A binder for this site had to satisfy two kinds of chemistry at once: greasy side chains that favor burial, and nearby acidic loops that are costly to pull out of water without a polar partner. The target was a bacterial CENP-V/GFA domain-containing protein, and the binder an antibody Fv. Every structure here was computed, and every effect on binding was predicted from those structures rather than measured.

Target sequence: MRYRLDGPVASVDHCHCRMCQKASGSPAVAWATGPFAGVRWIKGQPRGYRSSPIGRRWFCADCGSPLAFEGFEPEGKTMGISLATLDDPTALRPRQHAWMGTRIPWHVIDETLPQYEDEGPDSGI

Starting antibody: VH: QVQLVQSGAEVKKPGASVKVSCKAFGYAFAYYFVHWVRQAPGQGLEWVGWILPFMRMIRYAQKFQGRVTMTRDTSISTAYMELSRLRSDDTAVYYCARSLFMRSKYFDSWGQGTMVTVSS VL: DIQMTQSPSSVSASVGDRVTIACQASQYIYNYPNWYQQRPGKAPQLLIYKASNLYSGVPSRFSGSGSGTDFTLTINSLQPEDFATYYCQQYVNVVATFGGGTKLEIK

The two are predicted to dock like this:
Amino acid sequence: MRYRLDGPVASVDHCHCRMCQKASGSPAVAWATGPFAGVRWIKGQPRGYRSSPIGRRWFCADCGSPLAFEGFEPEGKTMGISLATLDDPTALRPRQHAWMGTRIPWHVIDETLPQYEDEGPDSGI
Amino acid sequence: QVQLVQSGAEVKKPGASVKVSCKAFGYAFAYYFVHWVRQAPGQGLEWVGWILPFMRMIRYAQKFQGRVTMTRDTSISTAYMELSRLRSDDTAVYYCARSLFMRSKYFDSWGQGTMVTVSS
Amino acid sequence: DIQMTQSPSSVSASVGDRVTIACQASQYIYNYPNWYQQRPGKAPQLLIYKASNLYSGVPSRFSGSGSGTDFTLTINSLQPEDFATYYCQQYVNVVATFGGGTKLEIK
Repeated sequence: MRYRLDGPVASVDHCHCRMCQKASGSPAVAWATGPFAGVRWIKGQPRGYRSSPIGRRWFCADCGSPLAFEGFEPEGKTMGISLATLDDPTALRPRQHAWMGTRIPWHVIDETLPQYEDEGPDSGI
Repeated sequence: QVQLVQSGAEVKKPGASVKVSCKAFGYAFAYYFVHWVRQAPGQGLEWVGWILPFMRMIRYAQKFQGRVTMTRDTSISTAYMELSRLRSDDTAVYYCARSLFMRSKYFDSWGQGTMVTVSS
Repeated sequence: DIQMTQSPSSVSASVGDRVTIACQASQYIYNYPNWYQQRPGKAPQLLIYKASNLYSGVPSRFSGSGSGTDFTLTINSLQPEDFATYYCQQYVNVVATFGGGTKLEIK
């Protein structure tokens, strides 16, 4: 499974919300989020799952890797790509922590980054 | 067909409590913030706080900390706001309104309002 | 906390006029403000979201603009049904604040 992130990136965030925690089994997920059309599947077809009324989660059907969250924003669909699933996971660096109201206390985080109880400002490159 | 329906008007004495309900129809209640906004007679809008049902997260405006409690029952798609130790200046119409959890931070549907009158 | 200052507090205008209402944030806001219309005896209704986006079903004579701390709502060619009070509202880091309101009266 291969994909390409061609579009602008509006934000690069650690998400601590309960949906991301439950879907990943991890205390947080690092996302690069931008317009839905900015992500193109190059090799293979990911499998989609409507995980809630507000979005769809995409994963690799062969290995089970969680790849993306498609957000159903009123202004237009968005796509968050999990940074850890990039071919080069160091290509983008999270700029902030979002949804800190459900942070898991035993999870050590980079406290030098700004922390927000909501999604925070656009933090893209 | 999105609709928020609030409980009826209340008349209370100073020192009492009031609990206003807001029942949601036509949308996925758990994934929207429910905000409470009040408006005293002849005055502007004043935000009281919100609850996010699916995460059971709550935020109150500082002015109301210690006097307001927001709860919900997702099985009946209903949010509640309780205000205690009522004073005459708590007389207002209390509205519920929704906003989407994601980046869209606007109140696109409002309840009809609940008049709460506090008089001796 | 971020304060939202609206001006003017009231305005009288005639049908067909162009009206501009201002809203100023006390500091930079990263979530652009929204605008609501409240007709007498009714709940507020969303007009403009994120400073400049017209909400569905709102007439095109309404428009919004601004950035940073200074925002405006403009009504072109005022109609009799536009007689109402208008509020700006910011929502930053889970805290919402409304402006004091601008009452629009028809001459």

Residues are numbered sequentially along each chain, not by an antibody scheme. Each trial was compared with the parent, the best design up to that point.

## Trial 1: Heavy-chain 102 and 103

Heavy-chain M102L+R103F, in CDR-H3, came out ahead in the prediction and became the parent. Leu102 kept methionine's contacts with target Ile54 and Phe69, and exchanged Glu73 for Trp99. Phe103 gave up arginine's salt bridges to target Asp13 and Asp122, lying instead against Ile54 and Gly71 through Glu73. Better nonpolar packing may have offset the lost charge pairing, though neither change was tested alone.

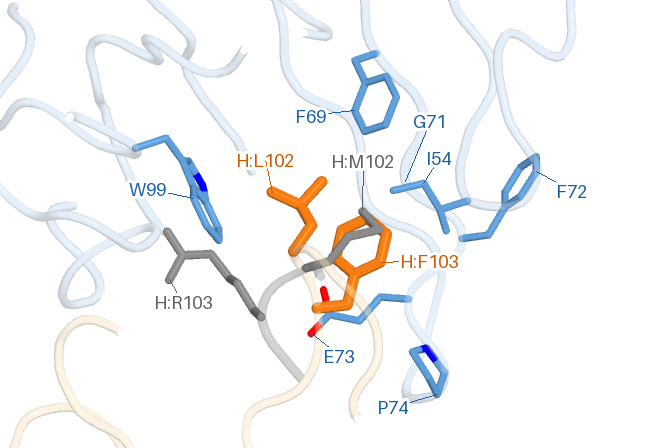
Heavy-chain M102L+R103F near target Ile54, Phe69, Phe72 and Trp99, with old side chains gray, new ones orange and target residues blue. These views use one predicted model apiece and draw its polar contacts as dashes; some don't hold up in repeat predictions, and the text doesn't count them.

## Trial 2: Heavy-chain 101 and 105

With heavy-chain F101D+K105T, the prediction fell far behind. In the parent's CDR-H3, Phe101 nestled against target Met19, Ile54 and Trp99, while Lys105 paired with Asp118 and Glu119. The variant could not be placed reliably, but putting a carboxylate in a greasy patch and removing a complementary charge were both plausible costs.

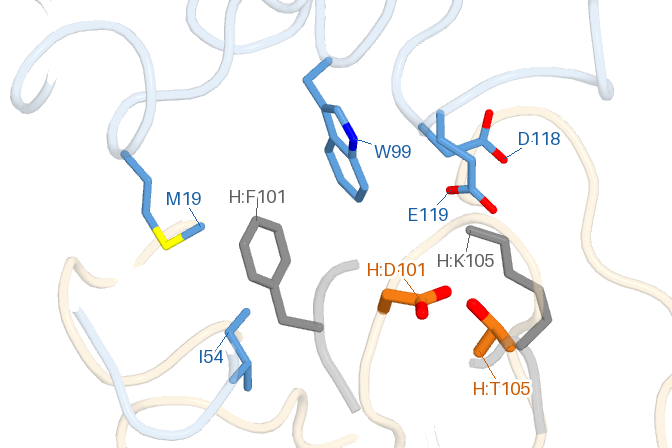
Heavy-chain F101D+K105T laid onto the parent's pose, with target Met19, Ile54, Trp99, Asp118 and Glu119.

## Trial 3: Heavy-chain 54 and light-chain 93

Heavy-chain F54R + light-chain N93W came out far behind in the prediction. Phe54, in CDR-H2, had covered target Met19; Asn93, in CDR-L3, had rested on target Tyr116 and hydrogen-bonded to Glu117 and Asp118. No trustworthy pose emerged, so a charge beside methionine and excess bulk at a polar contact remained only possible explanations.

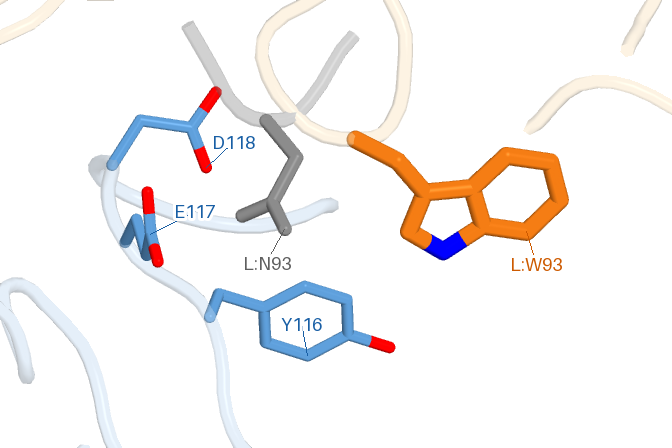
Light-chain N93W beside target Tyr116, Glu117 and Asp118.

## Trial 4: Heavy-chain 103 and light-chain 33

The prediction put heavy-chain F103R + light-chain P33G ahead, and both changes were carried forward. The restored arginine, now beside Leu102, bridged to target Asp13 and Asp122 and hydrogen-bonded to Thr33, a good match for its long reach and multiple donors. Neither proline nor glycine at the CDR-L1 position made a consistent target contact, so any contribution there was presumably indirect, perhaps through loop flexibility.

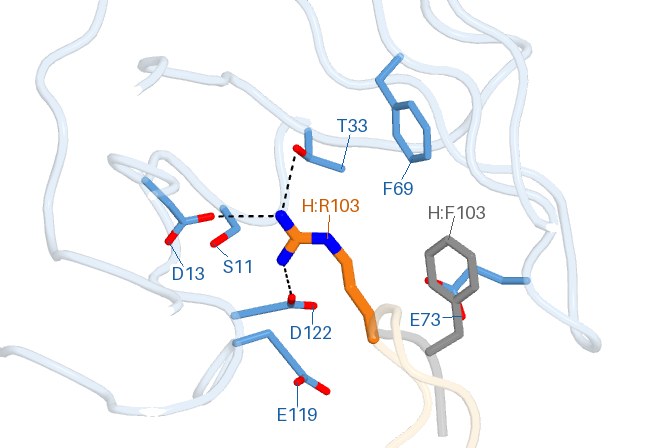
Heavy-chain F103R among target Asp13, Thr33, Glu73 and Asp122.

## Trial 5: Heavy-chain 57 and light-chain 49

Heavy-chain M57Q + light-chain Y49H landed behind the parent in the prediction. Met57, in CDR-H2, had leaned on target Trp99 and Thr102, whereas the more polar glutamine only grazed Gly101 and Thr102. In the light-chain framework, histidine preserved tyrosine's contact with target Glu75. That made thinner packing around Trp99 the likelier cost.

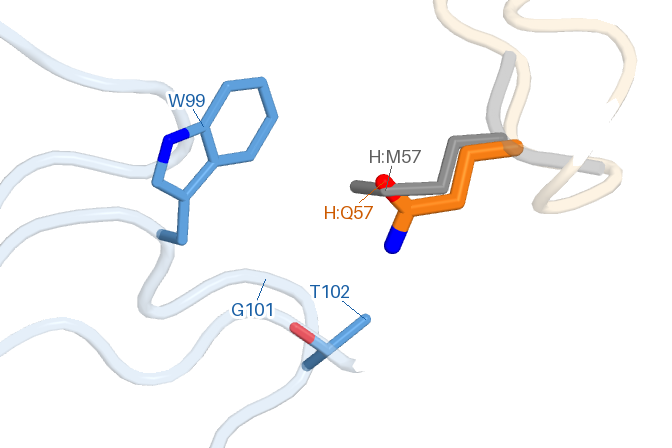
Heavy-chain M57Q next to target Trp99, Gly101 and Thr102.

## Trial 6: Heavy-chain 103 and light-chain 94

Pairing heavy-chain R103S + light-chain V94L left the design far behind in the prediction. Short, neutral serine lost the salt bridges to target Asp13 and Asp122 without supplying the broad packing that phenylalanine had offered. Leu94, in CDR-L3, reached target Trp99, but heavy-chain Met55 and Met57 lost touch with that ring. Either loss could have mattered.

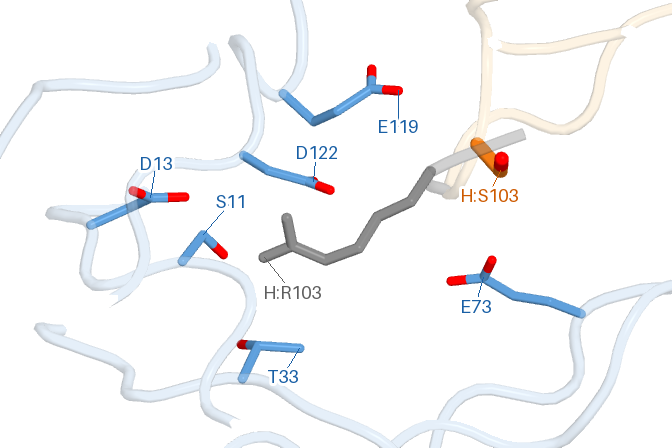
Heavy-chain R103S with target Asp13, Thr33, Glu73, Glu119 and Asp122.

## Trial 7: Light-chain 32 and 92

Light-chain Y32T+V92L came out behind in the prediction. Tyr32, in CDR-L1, had lain against target Pro121 and hydrogen-bonded to the Asp122 backbone. Threonine kept the proline contact but was apparently too short for the bond. Leu92, in CDR-L3, added a contact with target Tyr116, which did not rescue the pair.

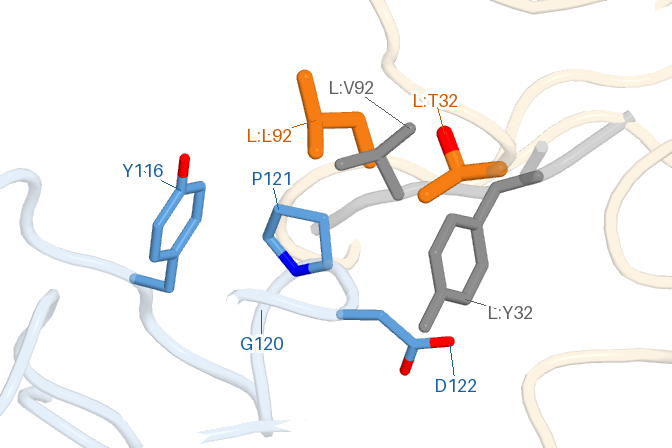
Light-chain Y32T+V92L around target Tyr116, Pro121 and Asp122.

## Trial 8: Heavy-chain 105 and light-chain 92

In the prediction, heavy-chain K105P + light-chain V92I ended up far behind. Lys105 had formed salt bridges with target Asp118 and Glu119, and Val92 had touched Pro121; the variant's pose was too uncertain to interpret. Proline removes the charge and constrains the backbone, making it a stronger suspect than the conservative isoleucine.

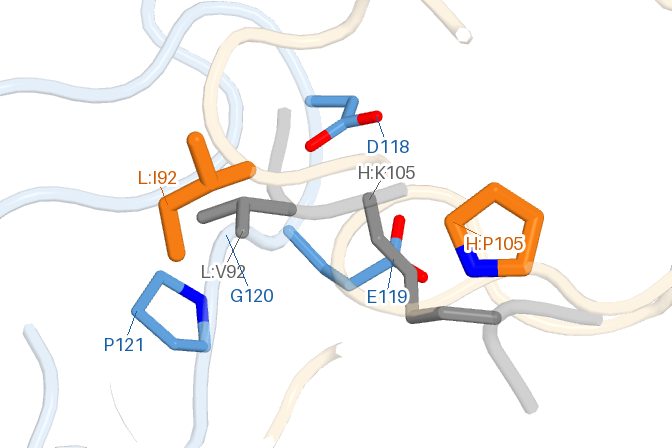
Heavy-chain K105P + light-chain V92I laid onto the parent's pose, beside target Asp118 through Pro121.

## Trial 9: Heavy-chain 33 and 59

Heavy-chain F33V+R59Y came out about level in the prediction, so the parent stayed. Valine in CDR-H1 lost phenylalanine's contact with target Trp99. In CDR-H2, tyrosine replaced a salt bridge to target Glu117 with a hydrogen bond and packing. Either both positions were tolerant, or a gain at one hid a loss at the other.

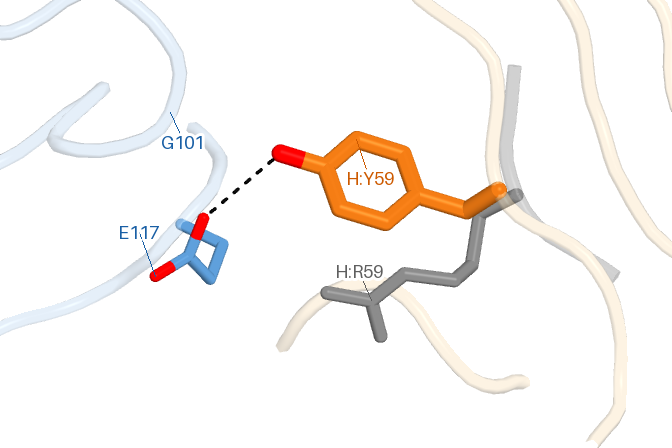
Heavy-chain R59Y near target Gly101 and Glu117.

## Trial 10: Heavy-chain 31 and 103

The prediction placed heavy-chain Y31I+R103K far behind. Tyr31, in CDR-H1, had spread across target Ser52, Pro53 and Ile54, while Arg103 linked Asp13, Thr33 and Asp122. Isoleucine lacks a flat ring, and lysine keeps arginine's charge without its hydrogen-bonding geometry. With no dependable model of this complex, contacts could not show which mattered.

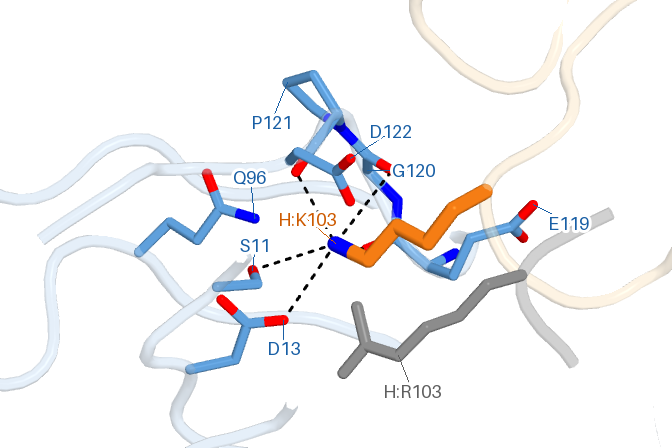
Heavy-chain R103K with target Ser11, Asp13, Glu119 and Asp122.

## Trial 11: Light-chain 32 and 92

Light-chain Y32D+V92I fell behind in the prediction. Asp32 merely brushed target Pro121 and lost the hydrogen bond to Asp122, while Ile92 left Pro121 for a glancing contact with Asp118. A negative charge probably suited this acidic stretch poorly, though the earlier threonine variant suggested that losing tyrosine was itself costly.

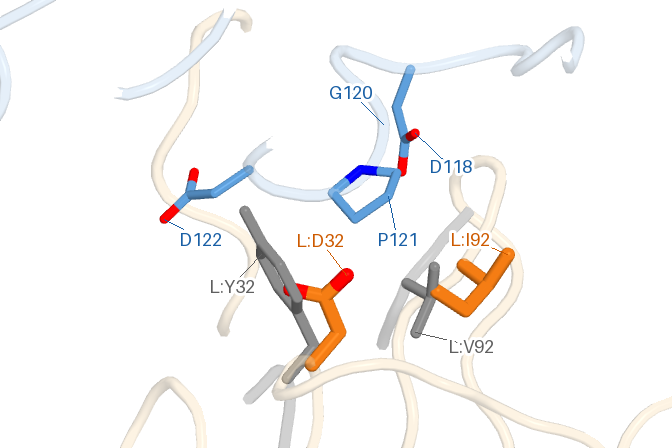
Light-chain Y32D+V92I alongside target Asp118, Pro121 and Asp122.

## Trial 12: Heavy-chain 100 and 101

Heavy-chain L100F+F101M moved ahead in the prediction and became the parent. Leu100 had touched target Glu73 and Pro74; the larger phenylalanine also reached Ile54 and Phe72. Met101 gave up target Cys17 and Ile54 but held Met19 and Trp99, staying nonpolar where the earlier aspartate had not. Shifting the ring along CDR-H3 may have filled the greasy surface better.

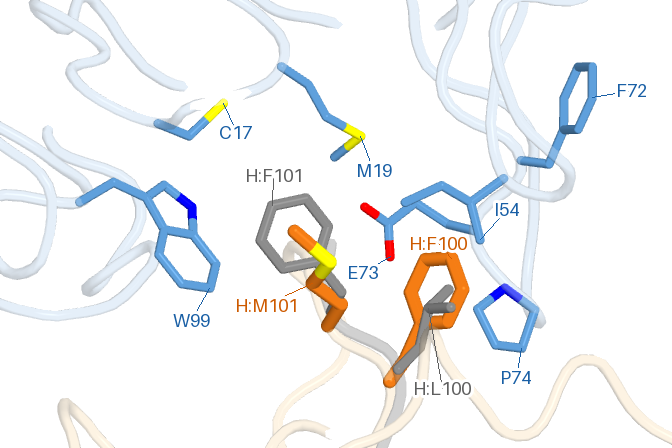
Heavy-chain L100F+F101M among target Met19, Ile54, Phe72, Pro74 and Trp99.

## Trial 13: Heavy-chain 105 and light-chain 30

Heavy-chain K105L + light-chain Y30R came out far behind in the prediction. Leucine traded the salt bridge with target Asp118 for contact with Pro121. In CDR-L1, arginine bonded to the target's Asp122 backbone but abandoned tyrosine's contacts with Tyr116 and Pro121. Heavy-chain Arg103 also lost hydrogen bonds to target Thr33 and Glu73, suggesting that the disturbance spread.

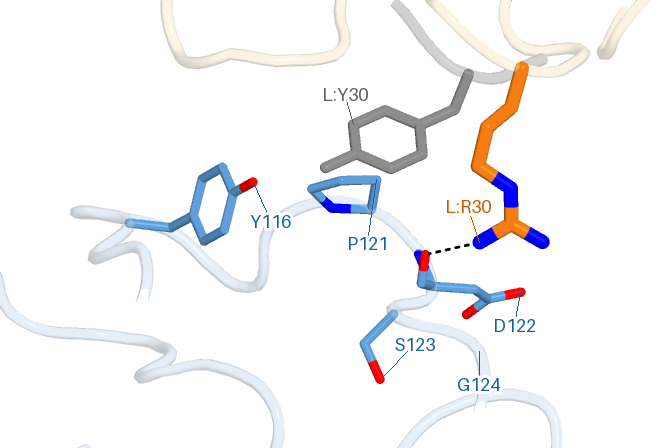
Light-chain Y30R near target Tyr116, Pro121 and Asp122.

## Trial 14: Heavy-chain 102 and light-chain 92

With heavy-chain L102T + light-chain V92N, the design dropped far behind in the prediction. Thr102 hydrogen-bonded to target Glu73 instead of covering Ile54 and Phe69, and Asn92 retained little of valine's contact with target Pro121. The new polar bond was apparently a poor exchange for nonpolar burial.

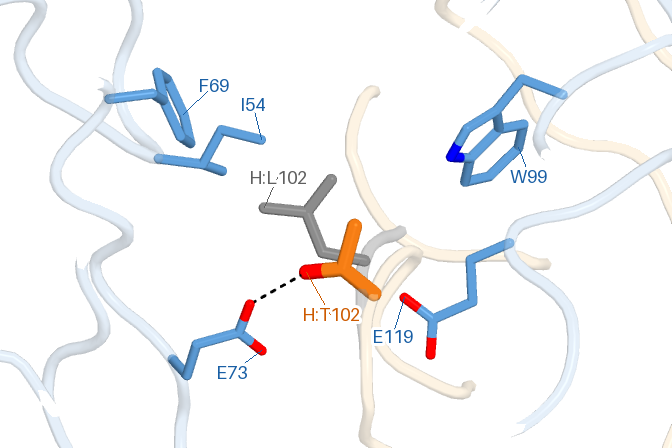
Heavy-chain L102T with target Ile54, Phe69 and Glu73.

## What the predictions favored

The best design came from trial 12 and stood far ahead of the start in the prediction. It carried heavy-chain L100F+F101M+M102L and light-chain P33G.

Its sequence: VH: QVQLVQSGAEVKKPGASVKVSCKAFGYAFAYYFVHWVRQAPGQGLEWVGWILPFMRMIRYAQKFQGRVTMTRDTSISTAYMELSRLRSDDTAVYYCARSFMLRSKYFDSWGQGTMVTVSS VL: DIQMTQSPSSVSASVGDRVTIACQASQYIYNYGNWYQQRPGKAPQLLIYKASNLYSGVPSRFSGSGSGTDFTLTINSLQPEDFATYYCQQYVNVVATFGGGTKLEIK

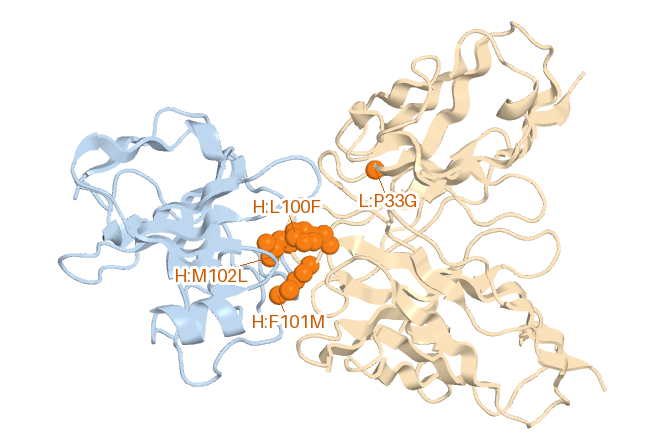
The whole final complex, with the target pale blue, the binder pale orange and side chains that differ from the start as orange spheres.

Because changes came in pairs, preferences at single positions remained inferences. The predictions favored a nonpolar run of heavy-chain Phe100, Met101 and Leu102 over target Met19, Ile54, Phe69 and Trp99, flanked by heavy-chain Tyr31, Phe54 and Met57.

Against the target's acids, they favored heavy-chain Arg103 reaching Asp13 and Asp122, and Lys105 reaching Asp118. Phenylalanine was workable at heavy-chain 103, but variants with serine or lysine fared badly. Light-chain Tyr30, Tyr32, Val92 and Asn93 supplied packing and hydrogen bonds along target Tyr116 through Asp122. Heavy-chain 33 and 59 looked more forgiving.

The things to avoid, by these predictions, were polar or charged residues on the greasy patch, loss of the light-chain tyrosines at 30 and 32, and removal of the positive charge at heavy-chain 105.